The target was a type II toxin-antitoxin system RelE/ParE family toxin from Trichonephila, possibly a single domain of it: MNQERLFYRVTQEKSVVKSLKKVPKMYSPAIQELMCHLEVDPLNASQKSLSGVHNGYIKRIGDWRIIYIVDPKNRTVNLVKMEQRKNVYK

The starting binder was a 124-residue nanobody, numbered sequentially here: QVQLQESGGGLEQAGDSLRLSCAASGLTVYDNAMGWFRQAPGKEREFVAYIYKGSDRTYYTNSVKGRFTISRDNAKNTVYLQMNSLKPEDTAVYYCARIGSVDSLGVYRGKHYWGQGTQVTVSS

Predicted complex (target, then binder):
């Protein structure tokens, strides 16, 4: 039995790698929970779809947005973009 | 060495209830995200439920929502799957697993661990 084929492989664009390093540590638990969910059931990890992109999703964690695309056939999730909302709380 | 041992499987009738247990050693169930998966004959293993580390946050696949409950007993280092209103389509080998191999920086730092499985058979 090939157990590794049951989990989604999570990958990241270079810009996401950089953004994850900048995120305040207070969000690390929520980000890790998202990563866990993406490994097992990524099509249901967010209720917000990315308009015009098949299997594209947006997840909000605090004032950050993480955009990812799910490929169910190859069992991969690619984190495409991560950005911070500006001027949300002043 | 990490070991996960499932128990509690059996033959049930539709509508019955059954509780599965997953006793862990070599890891602490509270400090790890733990889950249940199942594999019906001739099908790929599928996700059923998980309970996130350090909390009571849980998630369920749609076909079991409202019927199945995942929980843990930290003193016994054991994860449970309470299965109510069983249906024949719940017939499968059920596996306990440690999940969550990716950290908050997107780096793979942990391993997935699996138990041996316990058979649940539900007759109509």
């Amino acid at each position: 039995m090939n157990q590794e084929r049951l989990f989604y492989r999570v990958t990241q664009e270079k810009s996401v790698v950089k953004s994850l390093k900048k995120v305040p540590k207070m969000y690390s638990p929520a980000i890790q929970e998202l990563m866990c969910h993406l490994e097992v059931d990524p099509l249901n990890a967010s209720q917000k779809s990315l308009s015009g992109v098949h299997n594209g999703y947006i997840k909000r964690i605090g004032d950050w947005r993480i955009i990812y695309i799910v490929d169910p056939k190859n069992r991969t999730v690619n984190l495409v973009k991560m950005e911070q909302r500006k001027n949300v709380y002043k | 060495q990490v070991q996960l041992q499932e128990s509690g499987g059996g033959l049930e009738q539709a509508g019955d209830s059954l509780r599965l247990s997953c006793a862990a050693s070599g890891l602490t169930v509270y400090d790890n995200a733990m889950g249940w998966f199942r594999q019906a004959p001739g099908k790929e293993r599928e996700f059923v439920a998980y309970i996130y580390k350090g909390s009571d946050r849980t998630y369920y696949t749609n076909s079991v929502k409202g019927r199945f409950t995942i929980s843990r007993d930290n003193a016994k280092n054991t994860v449970y799957l309470q299965m109510n209103s069983l249906k024949p389509e719940d017939t499968a080998v059920y596996y306990c697993a440690r999940i969550g191999s990716v950290d908050s920086l997107g780096v793979y730092r942990g391993k997935h661990y699996w138990g041996q499985g316990t058979q649940v058979t539900v007759s109509s």

The site centred on a target helix bearing Q32, E33, M35, C36, H37, E39 and V40, with F7 on a neighbouring loop. The binder's CDR2 and CDR3 lay against this helix, while its framework residues F37, F47 and W114 covered target F7 and V40. All structures and binding effects here were computed, and experiments might show otherwise.

In trial 1, the Y108→E, H112→T variant was predicted to bind far worse than its parent, the starting design. Y108 had hydrogen-bonded to the backbone of target V10, and H112 had engaged target F7 and E39. The variant could not be placed reliably, so the cause remained unclear.

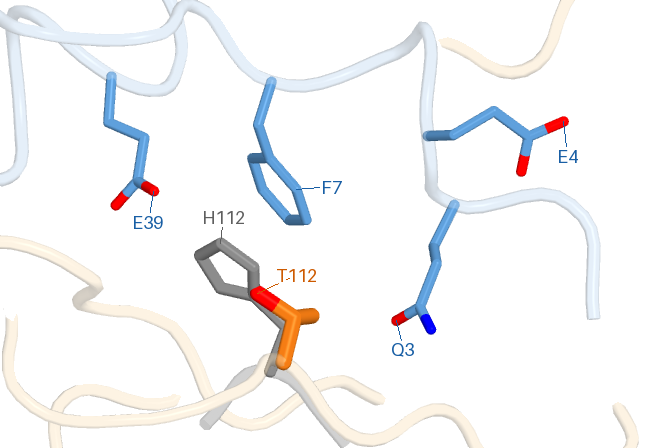
H112→T near target Q3, E4, F7 and E39, with the old side chain gray, the new one orange and target residues blue. Throughout, dashed lines are the polar contacts of just the one model drawn; a bond that most other predictions lack is treated as absent in the text.

Introduced in trial 2, Y52→L, Y59→L and G100→Q impaired modelled binding. The leucines still met the helix but could not replace the tyrosines' hydrogen bonds to target E33 and D41. Beside the new glutamine, binder S101 and V102 also lost their bonds to target E39.

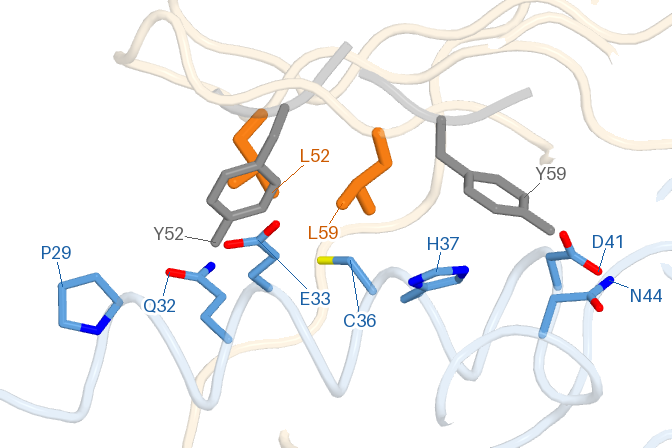
Y52→L and Y59→L beside target E33, C36, H37 and D41.

In trial 3, V102→D and H112→R were expected to weaken the complex. The arginine formed salt bridges with target E4 and E39, but the aspartate gave up valine's contact with target M35 and its backbone bond to E39. A carboxylate probably suited this partly greasy, partly acidic patch poorly.

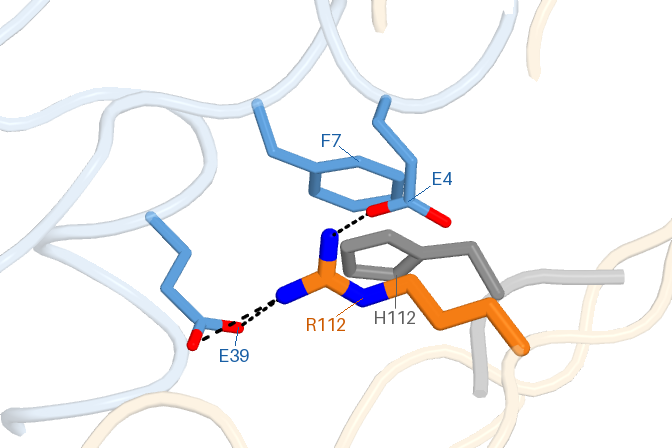
H112→R with target E4, F7 and E39.

Trial 4 assessed Y50→L, Y52→L and Y108→H, and predicted binding was stronger than the parent's. Both leucines touched the helix less than the tyrosines had, while H108 kept the bond to the backbone of target V10. These contacts did not explain the gain. The variant became the parent.

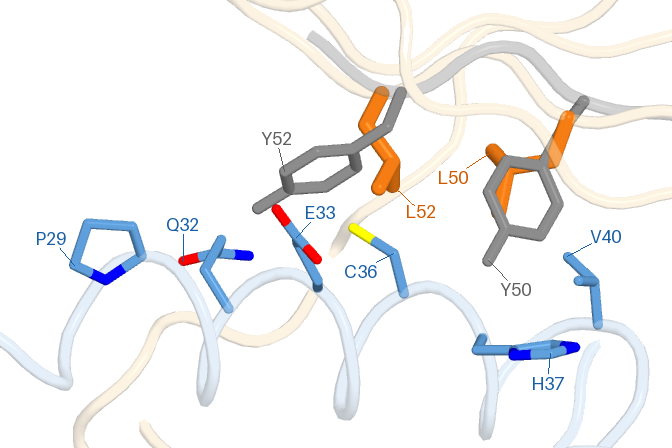
Y50→L and Y52→L facing target E33, C36, H37 and V40.

In trial 5, V102→P and D103→Y made the binder far inferior in the model. The tyrosine reached target Q12 and M35, but position 102 lost its backbone bonds to target Q32 and E39, and binder S101 let go of E39 too. Proline lacks an amide hydrogen and restricts the backbone, which plausibly contributed.

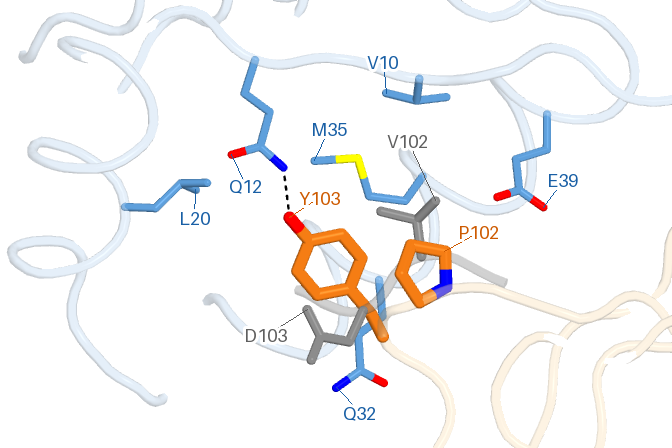
V102→P and D103→Y among target Q12, Q32, M35 and E39.

For trial 6, A33→L with R98→V, the computed verdict was a greatly impaired binder. L33 settled against target C36, and V98 lost arginine's marginal contact with target F7. The harm may have been indirect, since binder S101 released target E39 and binder F37 left target V40.

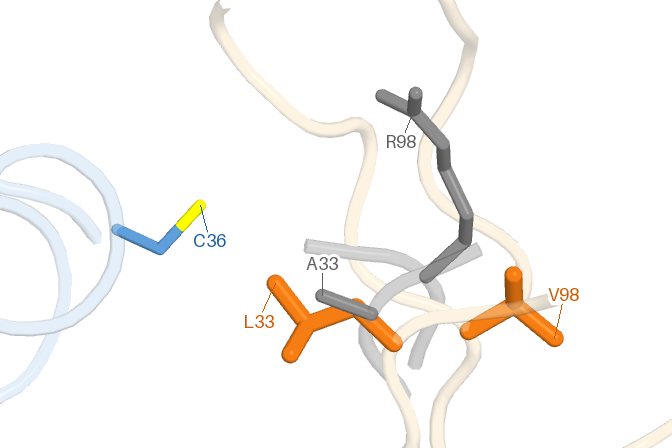
A33→L and R98→V with target C36.

The L52→F, S104→A variant of trial 7 was predicted to bind better. Phenylalanine reached target C36 as well as E33, and alanine retained serine's seat against target S28, I31 and Q32. Binder Y59 also regained its bond to target D41. Better nonpolar fit at either position could have helped, and both substitutions were carried forward.

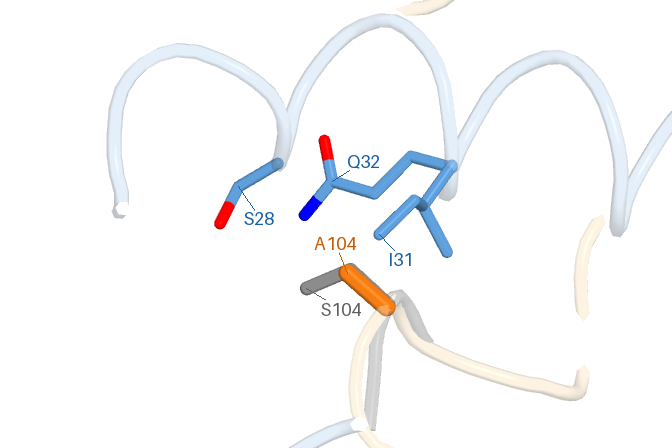
S104→A against target S28, I31 and Q32.

Introduced in trial 8, K53→Y, G100→F and H108→L severely impaired predicted binding. Y53 gained a hydrogen bond to target Q32, but L108 lost the one to target V10, and the side chain of binder S101 lost target E39. F100 added bulk with little contact, perhaps straining CDR3.

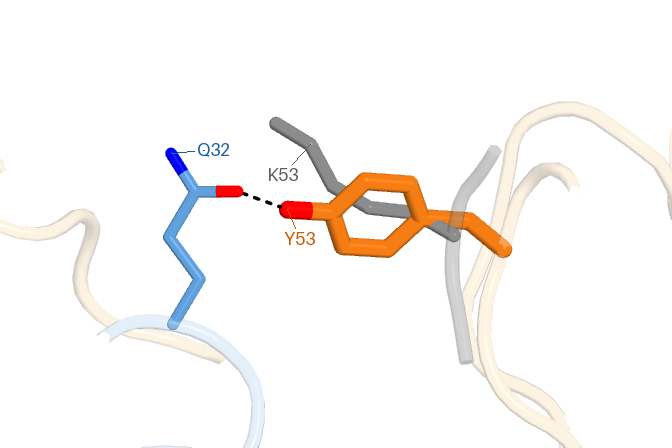
K53→Y beside target Q32.

In trial 9, Y59→T and L105→F were expected to leave the complex about as stable, and the parent stayed. Threonine hydrogen-bonded to target H37 instead of D41, while phenylalanine lay against target V17 and K21. That added packing may have offset the loss of binder S101's bonds to target E39.

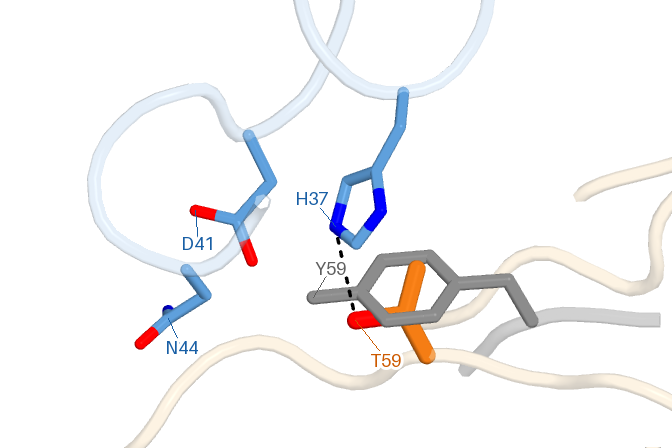
Y59→T near target H37, D41 and N44.

Trial 10 assessed Y59→W, A104→L and L105→S, and modelled binding was far weaker. Tryptophan engaged target H37, D41 and N44, but L104 lost target Q32 and S105 made no lasting contact. Binder S101 and V102 lost their holds on target E39 and M35 respectively, suggesting an unseated CDR3.

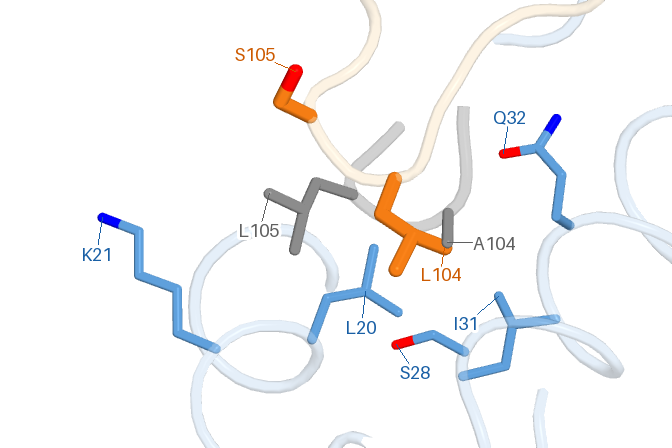
A104→L and L105→S with target L20, K21, S28, I31 and Q32.

In trial 11, R98→A and H112→P made the binder inferior by prediction. A98, like the arginine, only grazed target F7. Proline kept histidine's contact with F7 but not its hydrogen bond to target E39. That loss, or altered geometry at the base of CDR3, might have been responsible.

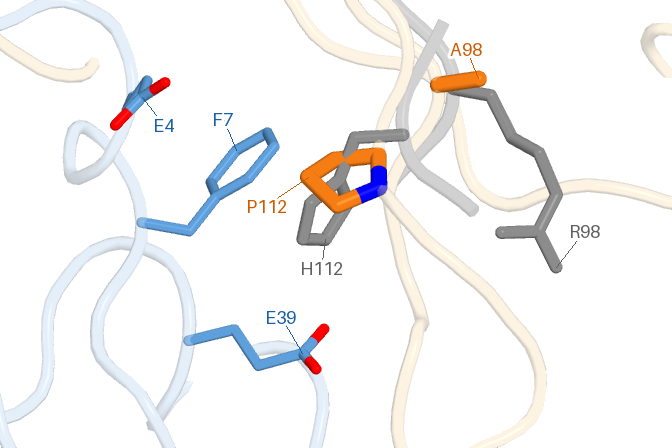
R98→A and H112→P near target E4, F7 and E39.

For trial 12, L50→Y, A104→W and L105→V, the computed verdict was a much poorer binder. The contacts offered no clear reason: tyrosine bonded to target H37, tryptophan extended to target K25, and valine still brushed target L20. As in trial 10, however, a larger residue at 104 and a smaller one at 105 accompanied a large loss.

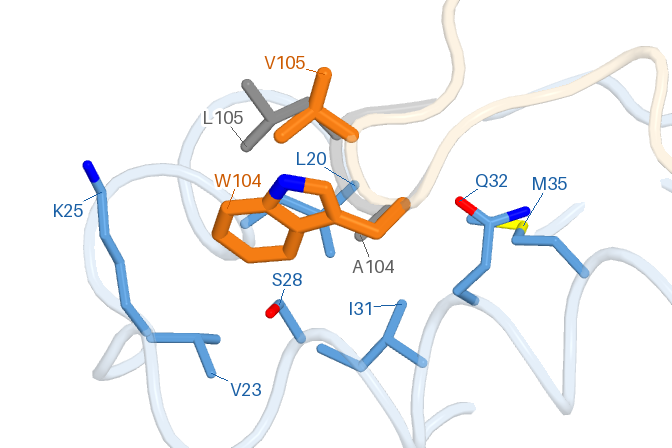
A104→W and L105→V among target L20, K25, S28, I31 and Q32.

The A33→L, V102→E, G106→H variant of trial 13 was predicted to bind worse. L33 again met target C36, but the binder shifted, position 102 lost target M35 and E39, and position 106 lost its backbone bond to target Q12. As in trial 3, E39 may have repelled an acid at 102.

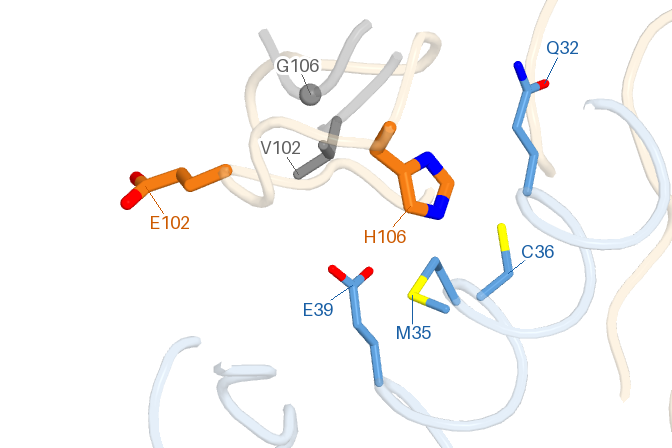
V102→E and G106→H near target Q32, M35, C36 and E39, with the parent laid onto the new pose.

Introduced in trial 14, I99→D and G100→H sharply impaired computed binding. Isoleucine had rested on target F7 and V40; aspartate kept only F7 and brought a negative charge close to target E39. Although H100 bonded to that glutamate, binder S101 and V102 no longer did, probably a poor exchange.

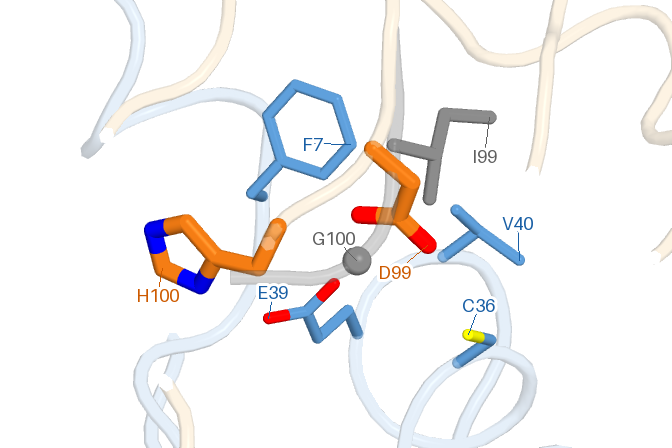
I99→D and G100→H with target F7, C36, E39 and V40.

In trial 15, Y59→G and S101→L were expected to strengthen the complex, and the variant became the parent. Glycine abandoned target H37 and D41. Leucine kept the backbone bond to target E39, though the side-chain bonds from binder positions 101 and 112 disappeared. Binder L50, V102 and L105 closed onto target H37, E39 and K21 respectively, which may have outweighed those losses.

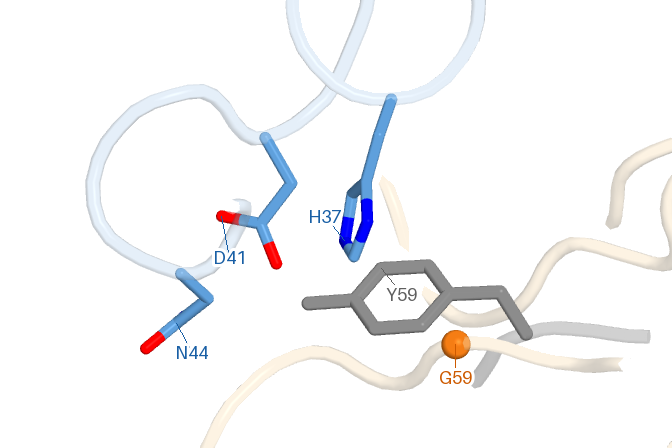
Y59→G beside target H37, D41 and N44.

Trial 16 assessed K53→N and L101→M, and predicted binding was weaker than the parent's. Asparagine lost lysine's faint contact with target Q32, and methionine lost the backbone bond to target E39. Binder F52 also left target C36, and binder I99 left target F7, suggesting a wider loosening.

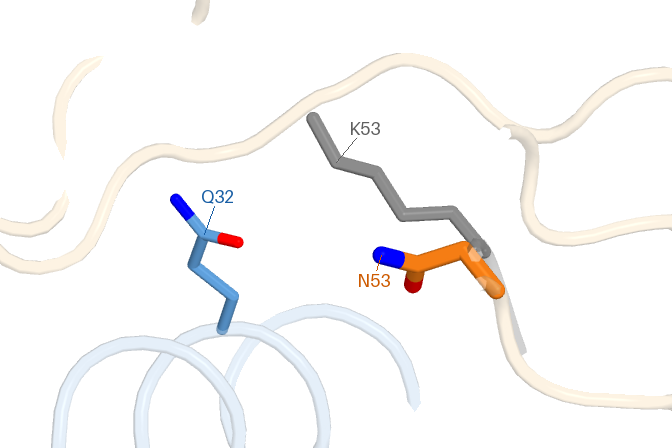
K53→N beside target Q32.

The best design came from trial 15 and carried Y50→L, Y52→F, Y59→G, S101→L, S104→A and Y108→H. It had a confidently modelled interface and was predicted to bind far better than the start: QVQLQESGGGLEQAGDSLRLSCAASGLTVYDNAMGWFRQAPGKEREFVALIFKGSDRTGYTNSVKGRFTISRDNAKNTVYLQMNSLKPEDTAVYYCARIGLVDALGVHRGKHYWGQGTQVTVSS

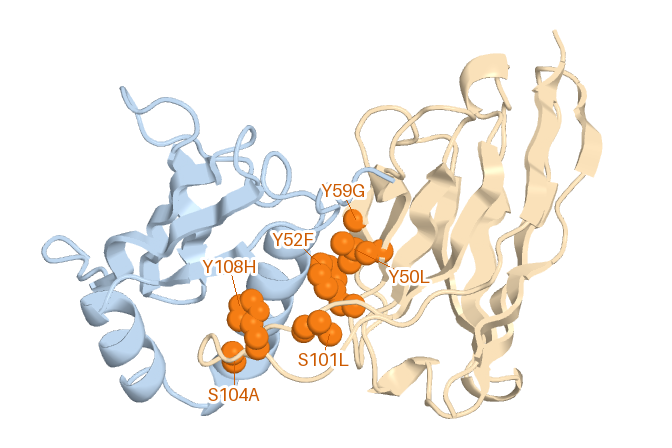
The final complex, with the target pale blue, the binder pale orange and side chains that differ from the start as orange spheres.

The predictions favored a binder that offered the backbone of positions 101 and 102 to target E39, surrounded by nonpolar side chains: I99 on target F7 and C36, V102 on target M35, a small alanine at 104 against the helix, and leucine at 105 near target L20 and K21. In CDR2 they favored leucine at 50 and phenylalanine at 52, with R57 pairing with target E33, while a side chain at 59 was dispensable. Framework F37, F47 and W114 covered target L6, F7 and V40, but were never varied.

The predictions argued against acids at 99 or 102, proline at 102 or 112, bulk at 104, and replacing R98 or G100. Since substitutions always came in groups, each preference remained an inference. The most consistent warning was that every variant seen to lose the backbone bond from position 102 to target E39 was predicted to bind worse.